The target, an HK97 gp10 family phage protein from Gammaproteobacteria (possibly a single domain of it): MADKNIYDLFKGTLDVTNEALEKNRDSKVIGTLISAADKTLNGHKAGVEIYAEDPDKPFDYFTVRYLDGKIELYARGKSEHDTEWKVSKDYLQSVVDEPQKYIDNPTKLNFDWLKVRLPDSARSLLDKAS

The starting design, a 90-residue minibinder: SREKRRKVVEAILIKAEKVVDALQDDDEDKAEKLAKEIAKIIEKNRKDFTKRQLFRIILLVFQGIFKAEDGVDAEELKKYFKKKFEKVLQ

In silico complex, binder last:
């Protein structure tokens, strides 16, 4: 099993996420919401924590920025921006290993502010939808 | 105020539930109309929210709609929205 460094895994996951957003841009519903995000969130930066097994013990950090319907990699390292997501290395690996699975079913691109802050029953529901 | 923000988020989530219902009825025109109403509420009230809060609101609506398009049952989605409602304002 080939390991990728965390930067490559995170960048690859963002590439998949952005391809999913682009594929859905022409949806009447999703495109309307992207337009609202463009008007209200452009330039917004958010922190991401990477963890292995324990979400309270992150080992890497990225900053992302929302611009014009895309989530771009802005920086690596701890930042002053509030953490919006906690994502596991295993999750990043699965997205990079099977990108079309996530592009075809964006529900599976379920970022970890949901995983970390969901009750167990809601997490089980989310896992079943993926 | 906090109470005003809470009422705005509640209004958005109620409309998101109706988007889910419309998508599950294959009524794309109704779903689009409701999505535009959600967008207008977000834009009208954006000064009352931090960008973090706006990001969470928009993401929650996205996730609910994708789940509905993926075929998740409407009642399960409504429970999902209810459980996430309080986290949006943190």
């Amino acid at each position: 099993m080939a390991d990728k460094n965390i930067y490559d895994l995170f960048k690859g996951t963002l590439d998949v996420t952005n391809e999913a957003l682009e594929k859905n841009r022409d949806s009447k519903v999703i495109g309307t919401l992207i337009s609202a995000a463009d008007k209200t969130l452009n330039g917004h930066k958010a922190g991401v924590e990477i963890y292995a097994e324990d979400p309270d013990k992150p080992f890497d950090y990225f900053t992302v920025r929302y611009l014009d319907g895309k989530i771009e990699l802005y920086a690596r390292g701890k930042s002053e921006h509030d953490t919006e997501w906690k994502v596991s290395k295993d999750y990043l690996q699965s997205v990079v290993d099977e990108p079309q699975k996530y592009i075809d079913n964006p529900t599976k691109l379920n970022f970890d502010w949901l995983k970390v802050r969901l009750p167990d029953s809601a997490r089980s529901l989310l896992d079943k939808a993926s | 105020s906090r109470e005003k923000r809470r009422k705005v988020v509640e209004a958005i989530l109620i409309k998101a539930e109706k988007v889910v219902d419309a998508l599950q009825d294959d009524d794309e025109d109704k779903a689009e109309k409701l999505a535009k109403e959600i967008a207008k509420i977000i834009e009208k009230n954006r000064k009352d929210f931090t960008k973090r809060q706006l990001f969470r609101i928009i993401l929650l609506v996205f996730q609910g709609i994708f789940k509905a398009e993926d075929g998740v049952d409407a009642e399960e989605l409504k429970k999902y929205f209810k459980k996430k409602f309080e986290k949006v304002l943190q």

The site was largely helical. Binder helix 3 laid its nonpolar face along target Val29, Ile30, Leu33, Ile34, Ala37 and Leu41, also reaching Trp85, Pro106 and Trp113. Binder helix 2 ran alongside, forming salt bridges with target Lys28 and Lys39. All structures and changes in binding described here were computed, and none was confirmed by measurement.

## Trial 1: positions 29 and 66

Under the p.Asp29Glu/p.Phe66Trp variant, interaction with the target was predicted to be essentially unaffected, so the starting design remained the incumbent, the best so far. Binder Trp66 kept the phenylalanine's contacts with target Ile30 and Pro106 and added Leu21 and Thr107. The longer acid at binder position 29, however, lost the salt bridge to target Lys28. A gain and a loss may have cancelled.

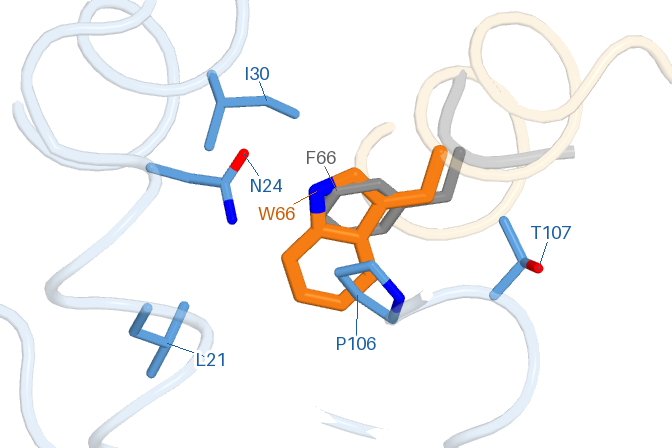
The p.Phe66Trp edit, with the old side chain gray, the new one orange, and target Leu21, Asn24, Ile30, Pro106 and Thr107 blue. Throughout, dashed lines are the polar contacts of just the one model drawn; the text goes by what most predictions agree on, which may be fewer bonds.

## Trial 2: positions 66 and 87

Following p.Phe66Leu/p.Lys87Asn, the binder was expected to bind about as tightly as the incumbent, which stayed. Binder Leu66 still lay against target Ile30 and Pro106, suggesting that this patch did not require an aromatic ring. Binder Asn87 only grazed target Leu114, and the hydrogen bond from binder Asp70 to target Asn105 disappeared.

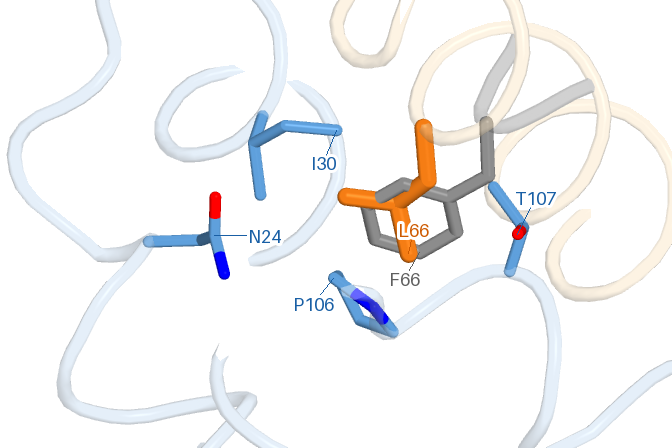
The p.Phe66Leu edit beside target Asn24, Ile30, Pro106 and Thr107.

## Trial 3: positions 54 and 67

Adding p.Leu54Tyr/p.Lys67Glu made predicted binding weaker, and the pair was dropped. Both positions were peripheral: binder residue 54 kept a faint contact with target Leu41 but left Thr40, while binder Glu67 brushed target Leu118 as well as Thr107. Binder Asp70 again lost its hydrogen bond, but that had been tolerated before, so the contacts did not explain the decline.

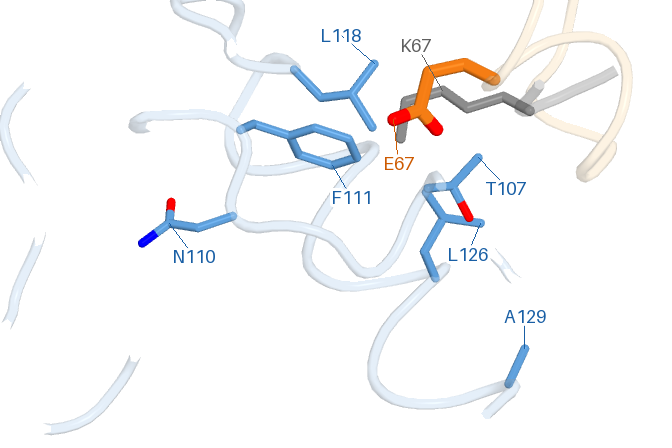
The p.Lys67Glu edit with target residues including Thr107, Asn110, Phe111 and Leu118.

## Trial 4: positions 59 and 80

Under p.Leu59Met/p.Tyr80Glu, the modelled interaction was about as favourable as before, and the incumbent stood. Binder Leu59 had rested on target Trp113, whereas the more flexible methionine merely skimmed target Leu114. Binder Glu80 lost the tyrosine's slight contact with that same leucine. The binder also shifted on the target, making either edit hard to read locally.

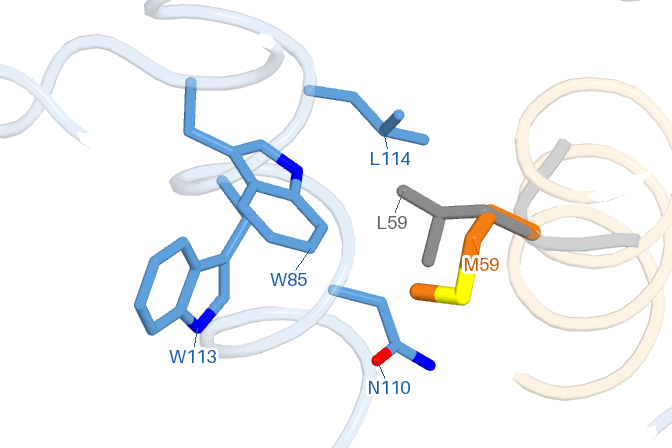
The p.Leu59Met edit near target Trp85, Asn110, Trp113 and Leu114.

## Trial 5: positions 19 and 76

Following p.Val19Tyr/p.Glu76Tyr, the binder was predicted to bind less tightly and was set aside. Both tyrosines found partners: binder Tyr19 pressed on target Val29, and binder Tyr76 hydrogen-bonded to the backbone of target Ala122. But the binder moved, gaining some packing elsewhere while losing its salt bridge to target Lys28 and contacts with target Thr32 and Glu84. The bulky rings may have made their contacts at the expense of the overall fit.

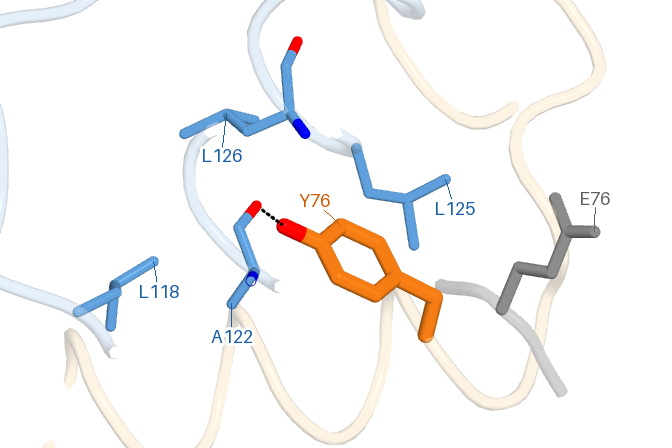
The p.Glu76Tyr edit with target Leu118, Ala122, Leu125 and Leu126.

## Trial 6: positions 31 and 55

Adding p.Ala31Gly/p.Phe55Ala made little difference to computed binding, and neither edit was kept. Binder Phe55 had spanned target Leu41, His44 and Trp85, of which alanine reached only Leu41. Binder residue 31 stayed marginal, while binder Leu23 gained contact with target Val29. The ring at 55 may have contributed less than its contacts implied.

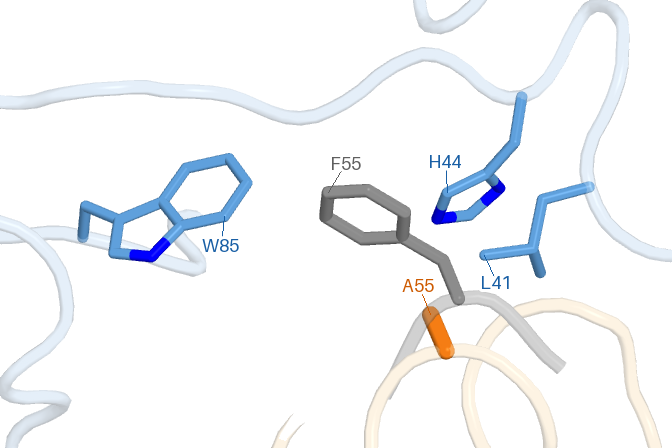
The p.Phe55Ala edit beside target Leu41, His44 and Trp85.

## Trial 7: positions 63 and 76

Under p.Gln63Glu/p.Glu76Asp, the predicted interaction was much the same, leaving the incumbent in place. Binder Glu63 retained glancing contacts with target Asn110 and Phe111 but not Trp113, and neither acid at binder position 76 engaged the target steadily. Both side chains were probably too loosely involved for these changes to matter.

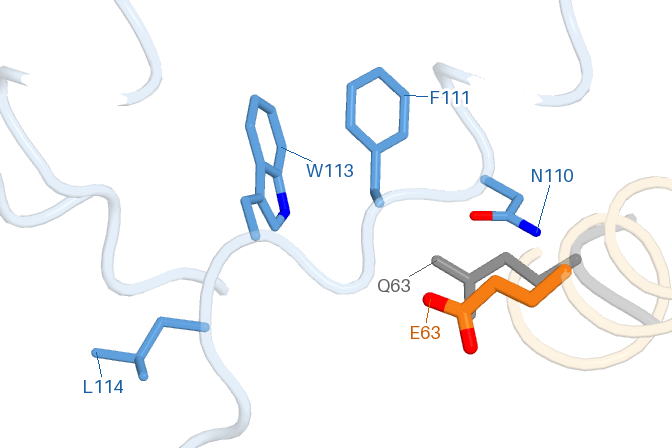
The p.Gln63Glu edit near target Asn110, Phe111, Trp113 and Leu114.

## Trial 8: positions 55 and 59

Following p.Phe55Leu/p.Leu59Ile, the binder was expected to hold the target about as tightly as the incumbent and did not replace it. Binder Leu55 kept target Leu41 and Trp85 but gave up His44, and binder residue 59 traded target Trp113 for Leu114. This nonpolar surface seemed to accept several hydrophobic shapes.

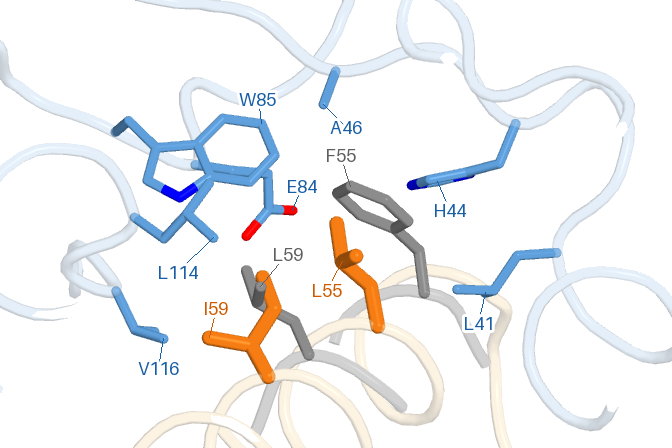
The p.Phe55Leu/p.Leu59Ile edits with target residues including Leu41, His44, Trp85 and Leu114.

## Trial 9: positions 35 and 46

Adding p.Ala35Asn/p.Arg46Ala left modelled binding about level, and the incumbent remained. Binder Asn35 hydrogen-bonded to the backbone of target Val29 and exchanged contact with target Thr32 for Leu33. Binder Ala46 still met target Thr40 but lacked the arginine's bond to the target Lys39 backbone, while binder Lys51 gained one to the target Thr40 backbone. The polar contacts were apparently rearranged without net benefit.

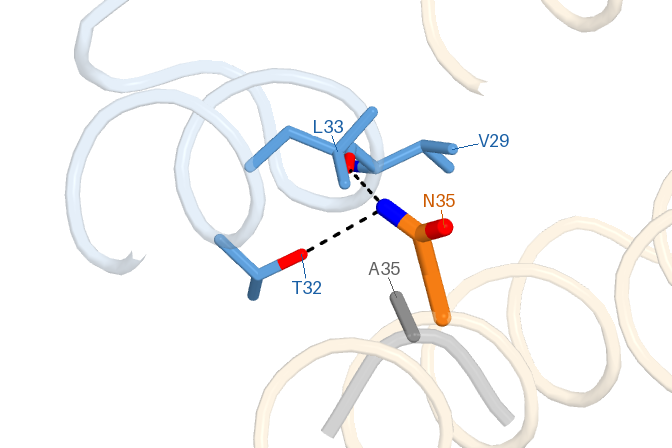
The p.Ala35Asn edit beside target Val29, Thr32 and Leu33.

## Trial 10: positions 28 and 84

Under p.Glu28Lys/p.Lys84Arg, interaction was predicted to be largely unaffected, and the edits were not retained. Binder Arg84 lost the lysine's packing against target Leu114. Binder residue 28 lost its light contact with target Lys28, and binder Asp29 lost its salt bridge to that residue, perhaps because of the new positive charge next door. None of these contacts appeared essential.

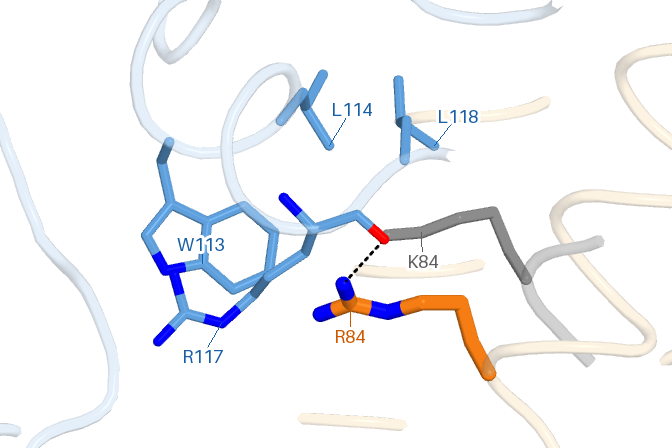
The p.Lys84Arg edit with target Trp113, Leu114, Arg117 and Leu118.

## Trial 11: positions 13 and 62

Following p.Leu13Arg/p.Phe62Ala, the binder was predicted to bind more tightly and became the incumbent. Binder Phe62 had sat against target Ile30, Leu33 and Ile34, whereas alanine scarcely reached the first two. Binder residue 13 had no steady target contact before or after, and binder Arg52 gained a hydrogen bond to the target Thr83 backbone. Removing the ring may have let the helix settle better, but the contacts offered no clear explanation, and neither edit was tested alone.

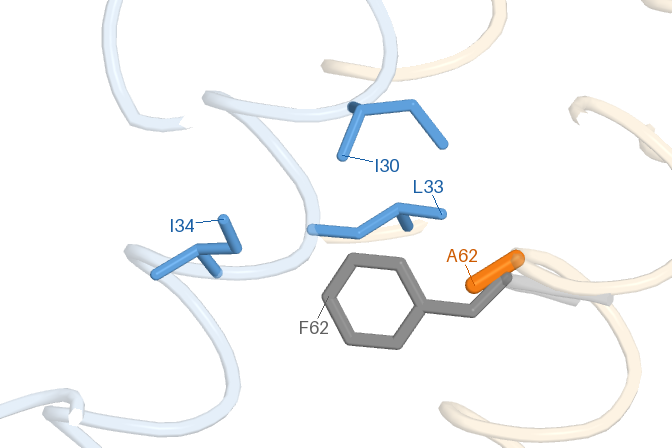
The p.Phe62Ala edit beside target Ile30, Leu33 and Ile34.

## Trial 12: positions 43 and 55

Adding p.Glu43Val/p.Phe55Ile made computed binding tighter, and both edits were carried forward. Binder Val43 gave up the salt bridge to target Lys39 but lay against that residue and target Ala36. Binder Ile55 kept target Leu41 and left Trp85. Nearby, binder Lys51 engaged target Leu41 and the Thr40 backbone, while binder Ile58 lost target Leu41 and binder Arg52 lost its bonds to target Asp82 and Thr83. Compact, branched side chains may together have suited this end of the target helix.

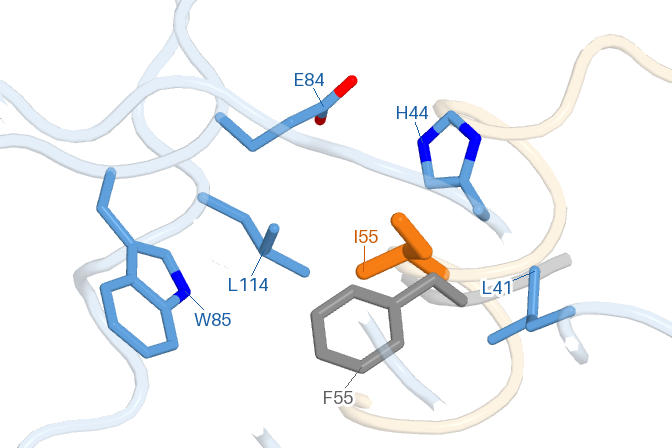
The p.Phe55Ile edit among target Leu41, His44, Glu84, Trp85 and Leu114.

## Trial 13: positions 23 and 65

Under p.Leu23Arg/p.Ile65Val, the modelled interaction was neither clearly favoured nor disfavoured, so the incumbent held. Binder Val65, a carbon shorter than isoleucine, still covered target Val29 and Ile30, which probably explained the tolerance. Binder Arg23 just reached target Val29, and binder Val43 slipped off target Ala36.

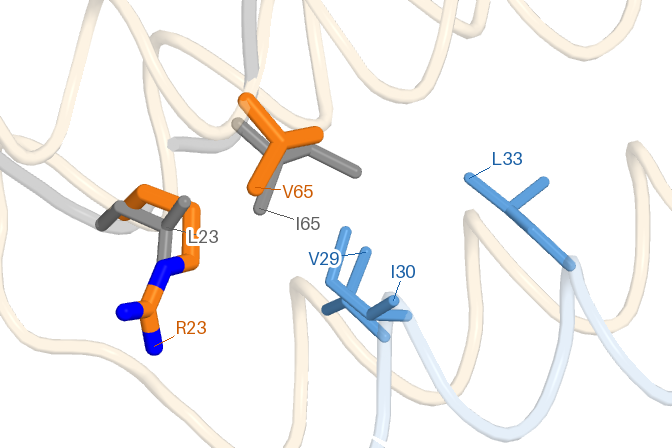
The p.Leu23Arg/p.Ile65Val edits with target Val29, Ile30 and Leu33.

## Trial 14: positions 32 and 56

Following p.Glu32Arg/p.Arg56Gln, predicted affinity roughly matched the incumbent's, and the pair was not adopted. Binder residue 32 leaned on target Lys28 with either charge, suggesting contact through the aliphatic parts of the side chains. Binder Arg56 by now had no steady partner, whereas glutamine touched target Leu114 and hydrogen-bonded to its backbone. Any gain may have been offset as binder Ala35 left target Val29.

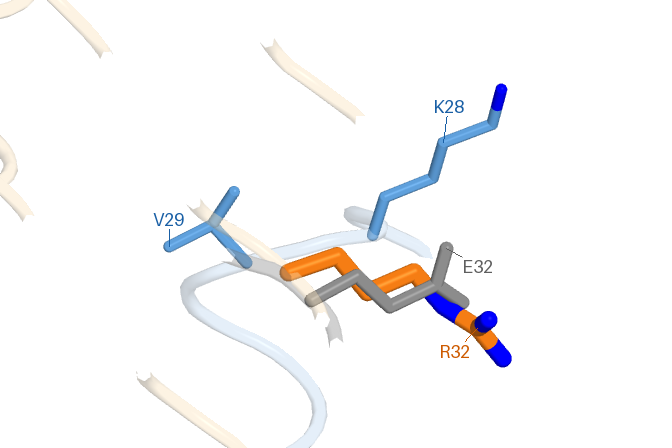
The p.Glu32Arg edit beside target Lys28 and Val29.

## Trial 15: positions 58 and 66

Adding p.Ile58Ser/p.Phe66Tyr made predicted binding far weaker, and the variant was discarded. Binder Ser58 lost the isoleucine's contact with target Ala37, and binder Leu59 came away from target Leu114. Binder Tyr66 preserved most of the ring's packing and hydrogen-bonded to target Asn24. A small polar residue facing a hydrophobic surface seemed the likelier cause, since position 66 had tolerated other changes, though a cost of burying the tyrosine hydroxyl could not be excluded.

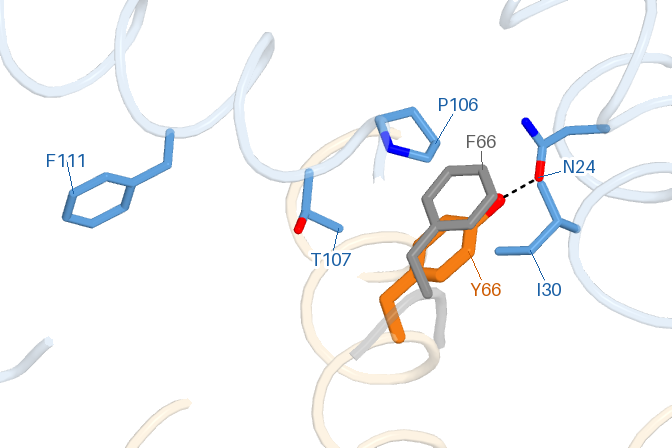
The p.Phe66Tyr edit among target Asn24, Ile30, Pro106, Thr107 and Phe111.

## Trial 16: positions 56 and 65

Under p.Arg56Leu/p.Ile65Val, interaction was predicted to be favoured, and this variant became the incumbent. Binder Leu56 lightly touched target Trp113, where arginine had lacked a steady partner. Binder Val65 kept target Val29 and Ile30, and binder Val43 again left target Ala36. Because the same valine had brought no gain in trial 13, exchanging a charge for a nonpolar group at 56 plausibly helped, although the valine's different companion there left this uncertain.

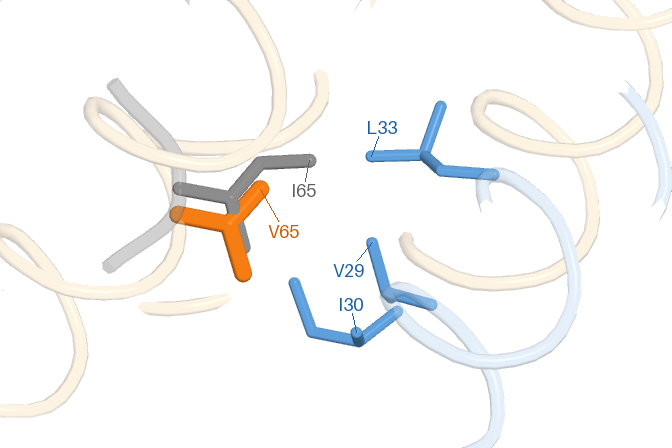
The p.Ile65Val edit beside target Val29, Ile30 and Leu33.

## Trial 17: positions 52 and 70

Following p.Arg52His/p.Asp70Ile, the binder was expected to bind about as tightly as the incumbent, which was retained. Binder residue 52 moved from target Val116 to Glu84. Binder Ile70 could not reproduce the hydrogen bond to target Asn105 and only grazed it and Thr107. That bond again seemed dispensable, as polar contacts competing with water often are.

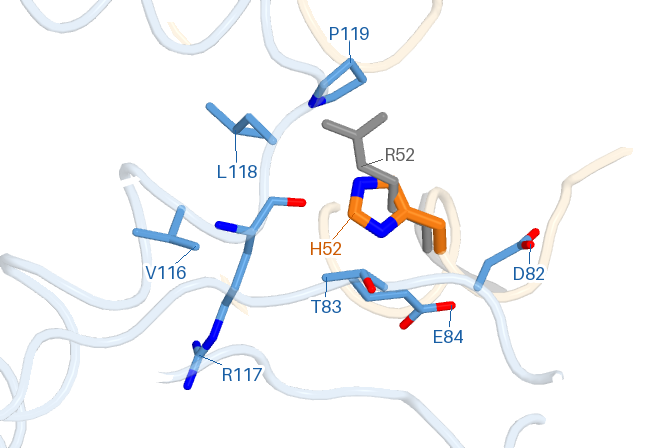
The p.Arg52His edit with target residues including Asp82, Thr83, Glu84 and Val116.

## Trial 18: positions 32 and 46

Adding p.Glu32Gln/p.Arg46Tyr made no appreciable difference to computed binding, and the incumbent stayed. Binder Gln32 still rested on target Lys28 and binder Tyr46 on target Thr40, while binder Leu54 picked up target Leu41. Quite different side chains could apparently supply the same packing at these positions.

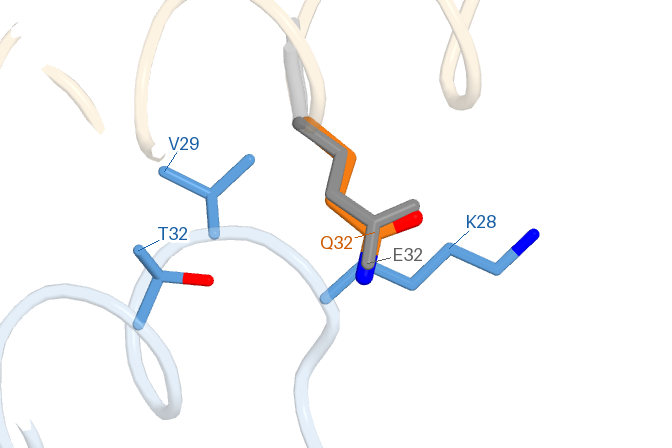
The p.Glu32Gln edit near target Lys28, Val29 and Thr32.

## The resulting design

The best design came from trial 16 and was predicted to bind far better than the start. It carried p.Leu13Arg/p.Glu43Val/p.Phe55Ile/p.Arg56Leu/p.Phe62Ala/p.Ile65Val.

Its sequence: SREKRRKVVEAIRIKAEKVVDALQDDDEDKAEKLAKEIAKIIVKNRKDFTKRQLILIILLVAQGVFKAEDGVDAEELKKYFKKKFEKVLQ

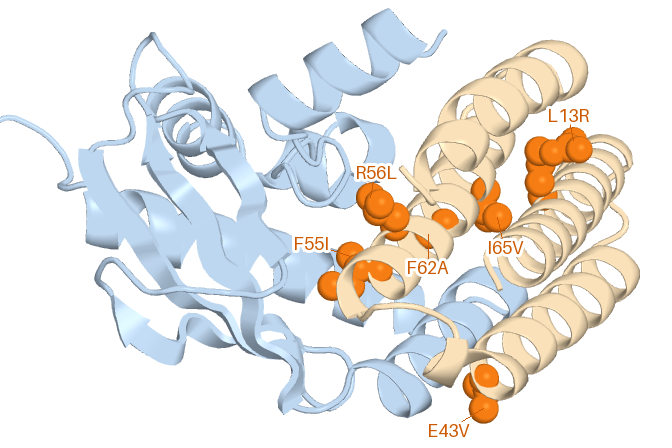
The whole final complex, with the target pale blue, the binder pale orange and the side chains that differ from the start as orange spheres.

The predictions favoured a mostly aliphatic face on binder helix 3. In the final model, binder Ile55 met target Leu41, Trp85 and Trp113, binder Ile58 met target Ala37, and binder Leu59 met target Trp113 and Leu114. Binder Val61 and Val65 covered target Leu33, Val29 and Ile30. Binder position 66, over target Ile30 and Pro106, accepted phenylalanine, tryptophan or leucine. Gains came with smaller nonpolar binder residues, including alanine at 62, isoleucine at 55, valine at 43 and leucine at 56, although each arrived as half of a pair.

The polar rim was more forgiving. Binder positions 32, 46 and 52 accepted other side chains, and the bonds from binder Asp29 and Asp70 to target Lys28 and Asn105, respectively, could be lost without an evident penalty. Extra hydrogen bonds did not reliably help. The predictions disfavoured the pairs that put tyrosine at peripheral binder positions 19 and 76, or at 54 alongside a charge reversal at 67, and most strongly the pair with serine at 58 and tyrosine at 66. Overall, they favoured keeping binder position 58 hydrophobic within a continuous nonpolar face of modest bulk.